A leucine on the first helix of the target, a DksA C4-type domain-containing protein from Actinomycetota, anchors a nonpolar patch bordered by charged side chains. A 65-residue minibinder with three helices lies across this patch and extends toward the target's C-terminal region. All complexes described here are modelled, and every binding outcome is a prediction drawn from them.

Target sequence: MEAARARSLLEAERAEIQSLLAELASVGGEDRDAERETGDKADSANPLSAEGVDDAVVESLRDRLTAIERAEKRLQDGIFGLSVRSRTPIPDERLEAMPTAELTVEEASEQP

Starting binder sequence: SEELKRQLLAVDDAFRDRRKDLFRRSQEAPARGDGREFRRLIIEFAAMSPPADEEVYRKVDAAAQ

The two are predicted to dock like this:
């Protein structure tokens, strides 16, 4: 896979994750005030304010950003597209679907 | 086997397609004033961990049955 293509895929996924994190921060705290300002509806039983769910969602999205950063490091180091375990090529089809992939499909499916 | 590899790659593709669909819909739901749908979609999107060894394995194993 070309480095420019890989960078494009990673940047797109990063932008998606950052957009969702920004929206969740707005809904979970600061946008709560904005919703209050415009909300003339029942506001006490809003499922959007479930705090425990927000934390788990944010943590999951942050984990994805970390995986993206590791993939960008591999791209910078010239080892993107190689399994971190065996150094064998990861299929381009896998990288197109998951540019953060660190293992071949076979390695990812193995039972240790 | 080659068939198992093909199935695993198809799981990767399905994951990406679902991720993109969930993201697109999560951007459209607020425009319709559907905040409940927006929240549900983002929760589902975040629950879709990138295929890790264990998650990919479980989906392939279930599909192979």
């Amino acid at each position: 896979m070309e480095a420019a293509r890989a960078r494009s895929l990673l940047e797109a996924e990063r932008a998606e994750i950052q957009s969702l994190l920004a929206e969740l921060a707005s809904v979970g705290g600061e946008d709560r005030d904005a919703e209050r300002e415009t909300g003339d509806k029942a506001d006490s039983a809003n499922p959007l304010s479930a705090e425990g769910v927000d934390d788990a969602v944010v943590e999951s999205l942050r984990d994805r950003l970390t995986a993206i950063e590791r993939a960008e490091k591999r791209l910078q180091d010239g080892i993107f597209g190689l399994s971190v375990r065996s150094r064998t090529p990861i299929p381009d089809e896998r990288l197109e679907a998951m540019p953060t992939a660190e293992l071949t499909v076979e390695e990812a499916s193995e039972q240790p | 086997s080659e068939e198992l590899k093909r199935q695993l790659l198809a799981v990767d593709d399905a994951f990406r397609d679902r991720r993109k669909d969930l993201f697109r819909r999560s951007q459209e739901a607020p425009a319709r004033g559907d905040g409940r749908e927006f929240r549900r979609l983002i929760i589902e999107f975040a629950a879709m961990s990138p295929p890790a060894d264990e998650e990919v394995y479980r989906k392939v194993d279930a599909a192979a049955q």

Each round makes one substitution in the reference, the best design up to that point, which is initially the starting binder.

## Round 1: A46M

Binder A46, on helix 2, rests against target V57 and L61 and forms a backbone hydrogen bond with S60. With A46M in place, predicted binding falls sharply, and the substitution is dropped. The binder can no longer be placed reliably, perhaps because methionine needs more room than this close approach allows.

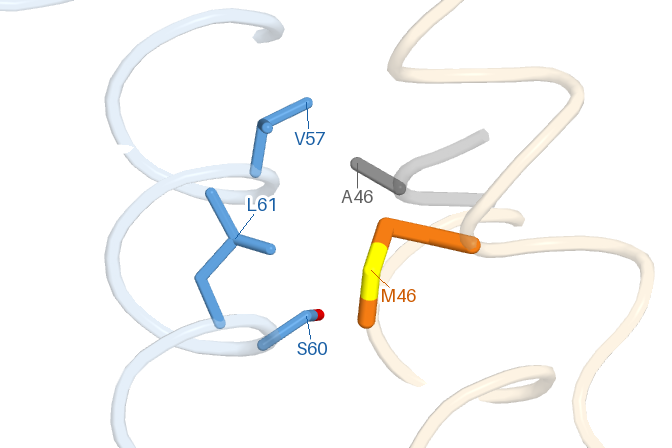
A46M is shown with target V57, S60 and L61, with the old side chain gray, the new one orange and target residues blue. Each close-up shows one of several predicted models, with close polar atoms joined by dashes; only those that persist from model to model count as bonds in the text.

## Round 2: Y57M

Binder Y57, on helix 3, only grazes target Q111. With Y57M, the modelled association seems to hold, and the reference keeps tyrosine. Methionine brushes target R70, while binder I42 and P51 lose their packing against target L20 and M98, respectively. Trading one marginal contact for another apparently matters little.

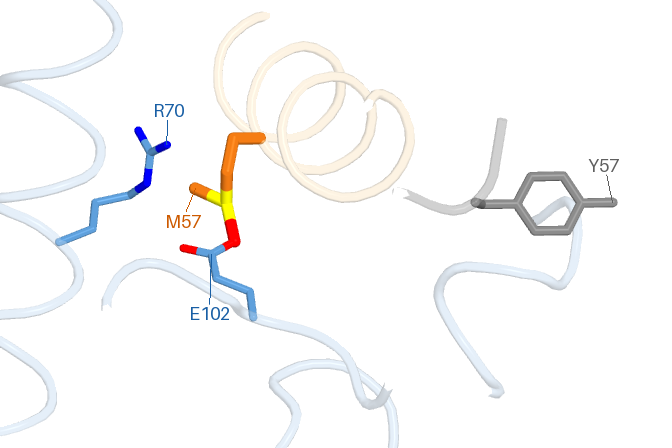
Y57M is shown with target R70 and E102, the old binder superimposed on the new pose.

## Round 3: D13G

Binder D13, on helix 1, lies just within reach of target E93 and A97. D13G is expected to leave binding as it is, and is not adopted. Glycine keeps a faint contact with A97, and the level result suggests that the aspartate contributes little.

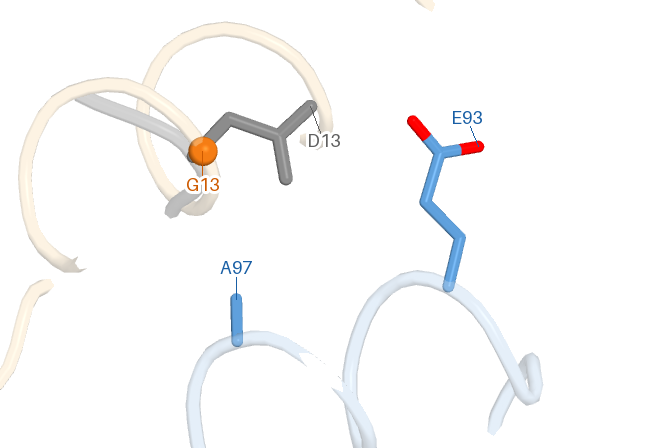
D13G is shown beside target E93 and A97.

## Round 4: R16K

Binder R16, on helix 1, leans against target A97. Set against the reference, the R16K variant is predicted to bind about equally, so arginine stays. The pose shifts and binder F15 meets target M98, but lysine preserves the A97 contact, probably because it offers a similar aliphatic stem.

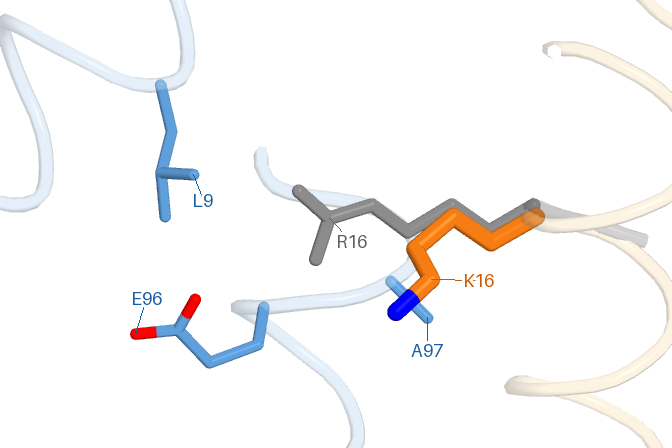
R16K is shown with target L9, E96 and A97.

## Round 5: F23K

Binder F23, on helix 1, covers target E16, S19 and L20, the leucine of the nonpolar patch. The model suggests that F23K leaves affinity far lower than before, and phenylalanine is retained. No dependable pose emerges. A flexible, charged side chain is presumably a poor replacement for a broad ring over L20, even with a glutamate nearby.

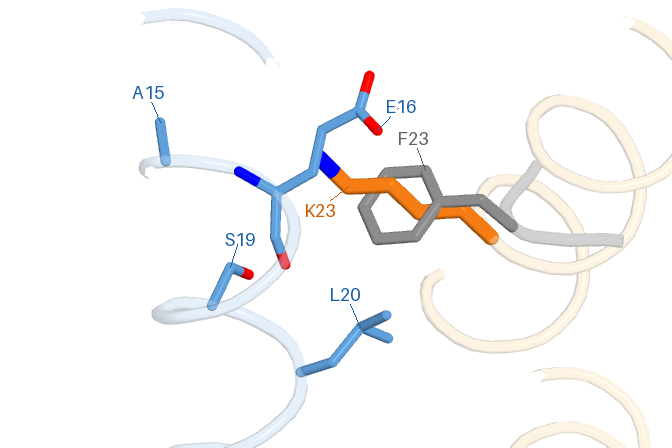
F23K is shown with target A15, E16, S19 and L20.

## Round 6: L9W

Binder L9, on helix 1, nestles among target E93, R94 and V105. Here L9W lowers predicted binding, and the reference is unchanged. The variant's placement is uncertain, so its contacts cannot be read, but the indole may be too large for a space that accommodates leucine.

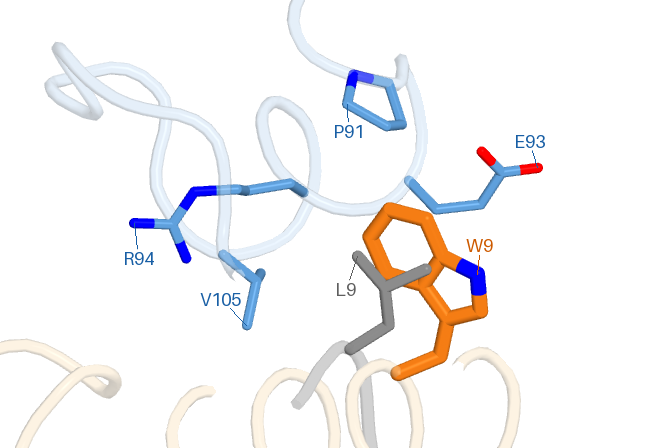
L9W is shown among target P91, E93, R94 and V105.

## Round 7: P30K

Binder P30, late in helix 1, has no persistent contact with the target. With P30K in place, computed binding rises, and this variant becomes the reference. Lysine lies along target E23 and forms a salt bridge with it. The charge pairing is a likely cause, although removing a proline may also steady the helix.

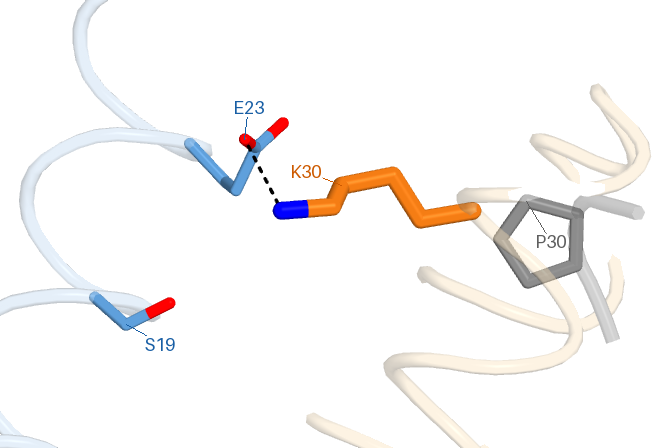
P30K is shown beside target S19 and E23.

## Round 8: A52M

Binder A52, on helix 3, makes glancing contact with target R94 and A108. With A52M, the predicted association seems unchanged, and alanine remains. Methionine finds no lasting partner, so its extra nonpolar surface probably goes unused.

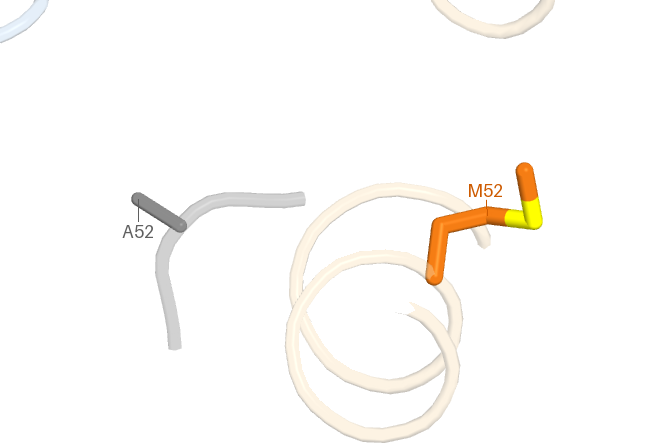
A52M is shown with the old binder superimposed on the new pose and no target residue near enough to draw.

## Round 9: D61R

Binder D61, on helix 3, does not consistently reach the target. D61R is expected to improve binding, and it joins P30K in the reference. Arginine rests against target S109, hydrogen-bonds to it and forms a salt bridge with E110. A long, positive side chain plausibly suits this acidic stretch better than a short, negative one.

Elsewhere, binder K5 gains packing against target E106, as does binder Y57 against target A108. Binder F45 loses both its packing and its backbone hydrogen bond with target R64.

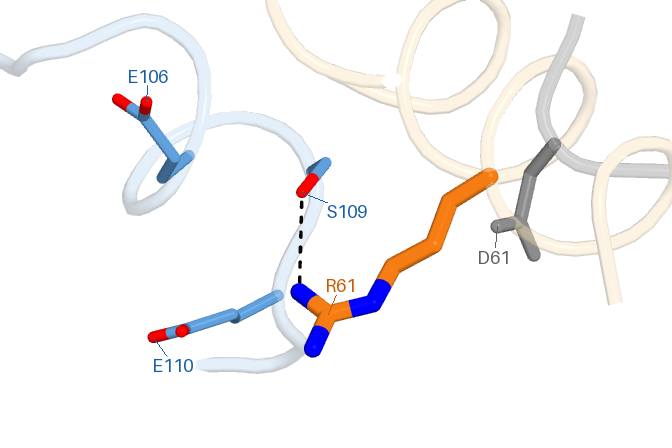
D61R is shown with target E106, S109 and E110.

## Round 10: D34W

Binder D34, in the loop between helices 1 and 2, skims target P47. The D34W variant and the reference are computed to bind about the same, so aspartate stays. Tryptophan makes no stable contact, suggesting that this position is too peripheral to use a large ring. Meanwhile, binder F45 exchanges its packing against target I17 for R64.

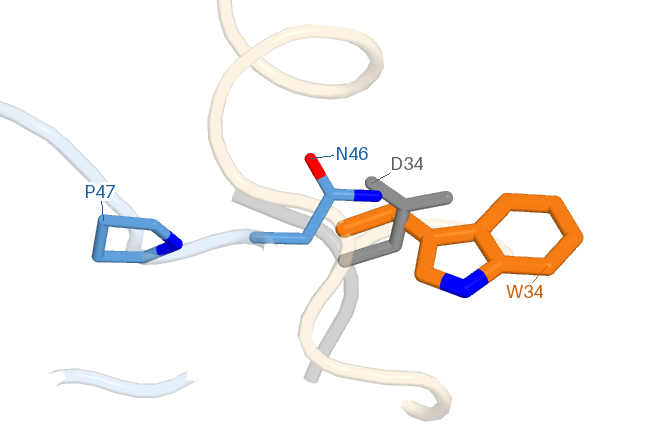
D34W is shown near target N46 and P47.

## Round 11: D53Q

Binder D53, on helix 3, lacks a regular partner on the target. The model suggests that D53Q leaves affinity much higher than before, and it is carried forward with P30K and D61R. Glutamine only brushes target M98, while binder R58 now settles against target P112. These modest changes do not explain so large a gain. Removing a negative charge near an acidic target may contribute.

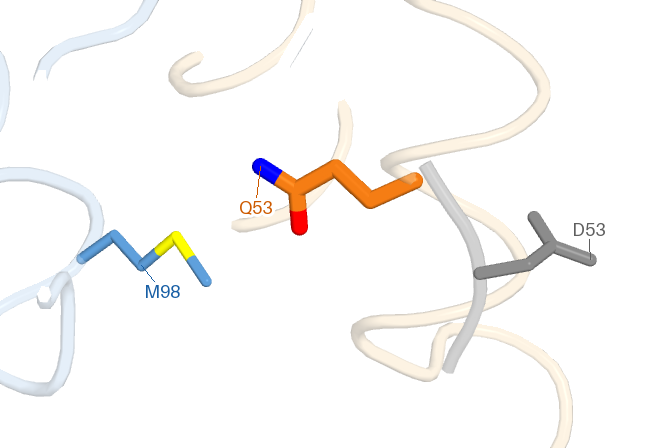
D53Q is shown with target M98, the old binder superimposed on the new pose.

## Round 12: F38Y

Binder F38, on helix 2, sits against target L20 and E23. Here F38Y keeps predicted binding steady and is not adopted. Tyrosine stays against E23 and hydrogen-bonds to it, and binder Q27 also gains a hydrogen bond to that glutamate. The ring's packing against target L20 is lost, however, which may offset the polar gains.

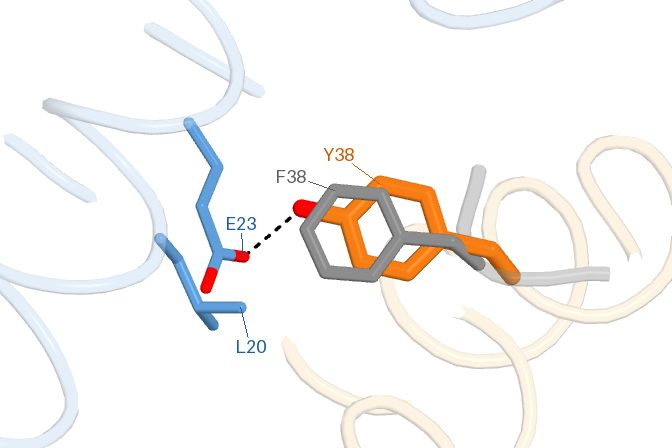
F38Y is shown beside target L20 and E23.

## Round 13: A46H

In the current reference, binder A46 contacts target V57 and keeps its backbone hydrogen bond with S60. With A46H in place, modelled binding falls, so alanine is kept. Histidine presses against V57 and S60 and hydrogen-bonds to the serine, but this apparently fails to repay the cost of fitting a ring between closely spaced helices.

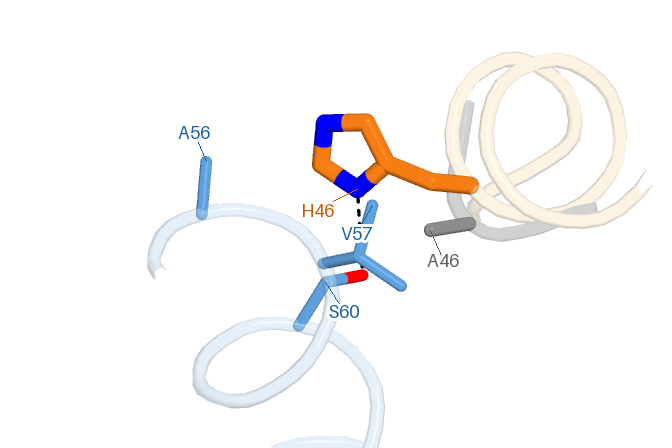
A46H is shown with target A56, V57 and S60.

## Round 14: A46Y

The same binder alanine, beside target V57 and S60, now becomes tyrosine. With A46Y, the computed association seems to deteriorate greatly, and the reference stands. Tyrosine contacts both residues, but the hydrogen bond with S60 is gone. Crowding would account for methionine, histidine and tyrosine alike, with histidine's hydrogen bond possibly softening its penalty.

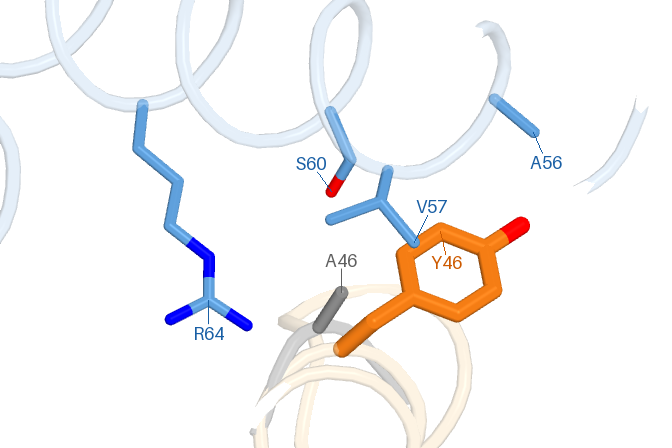
A46Y is shown with target A56, V57, S60 and R64.

## Round 15: I42E

Binder I42, on helix 2, lies against target L20 and L24. I42E is expected to leave binding much as it is, and isoleucine remains. Glutamate keeps both contacts. A charge beside leucines is usually costly, but its methylene groups may supply the packing while the carboxylate stays exposed to water.

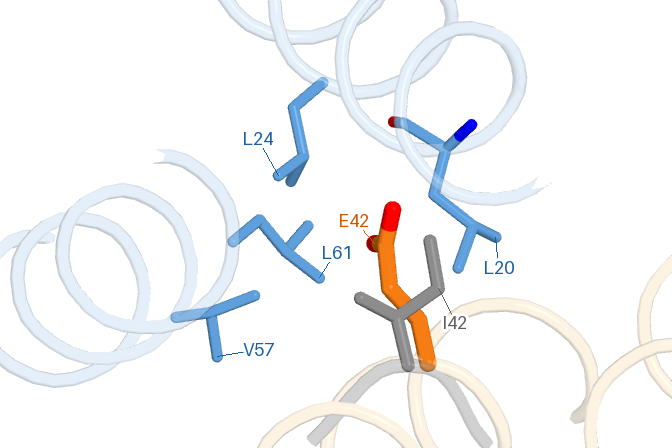
I42E is shown with target L20, L24, V57 and L61.

## Round 16: R16K

R16K is now made in the updated reference, where binder R16 still leans on target A97. Variant and reference are predicted to bind about equally, and arginine is retained. Lysine again maintains the A97 contact, suggesting that either long, basic side chain serves.

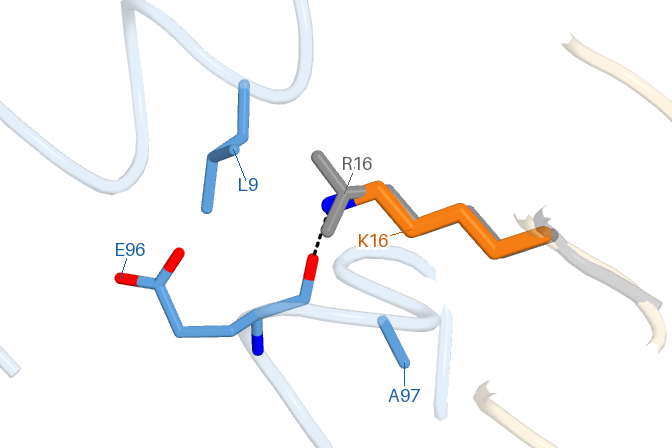
R16K is shown beside target L9, E96 and A97.

## The resulting design

The best design of the series carries P30K, D53Q and D61R, and is predicted to bind far better than the starting binder, with a confidently modelled interface.

Final binder sequence: SEELKRQLLAVDDAFRDRRKDLFRRSQEAKARGDGREFRRLIIEFAAMSPPAQEEVYRKVRAAAQ

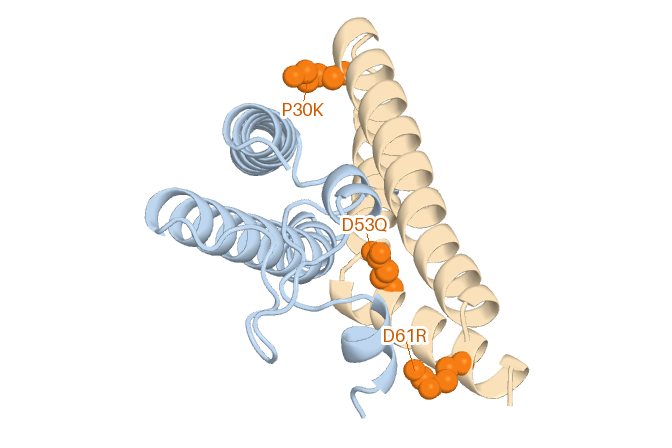
The whole final complex is shown with the target pale blue, the binder pale orange and the side chains that differ from the start as orange spheres.

The predictions favor nonpolar cover for the patch around target L20, supplied by binder F23, F38, I42 and F45. Within this group, position 23 does far better with its ring than with lysine, whereas position 38 tolerates tyrosine and position 42 glutamate. They also favor a small residue at binder position 46, facing target V57 and S60, and a medium aliphatic one at position 9, beside target V105.

Around this core, the favored charges complement the target. Binder K30 lies against target E23, though only their packing persists in the final model, and binder R61 pairs with target E110. Neutral glutamine is preferred to aspartate at binder position 53. Salt bridges also link binder D12 to target R94 and binder R39 to target D31 and D54, but no round tests them.

The predictions argue against bulk at binder position 46, tryptophan at 9, lysine at 23 and aspartate at 53 or 61. They show no benefit from large nonpolar side chains at 34 or 52, which fail to engage the target.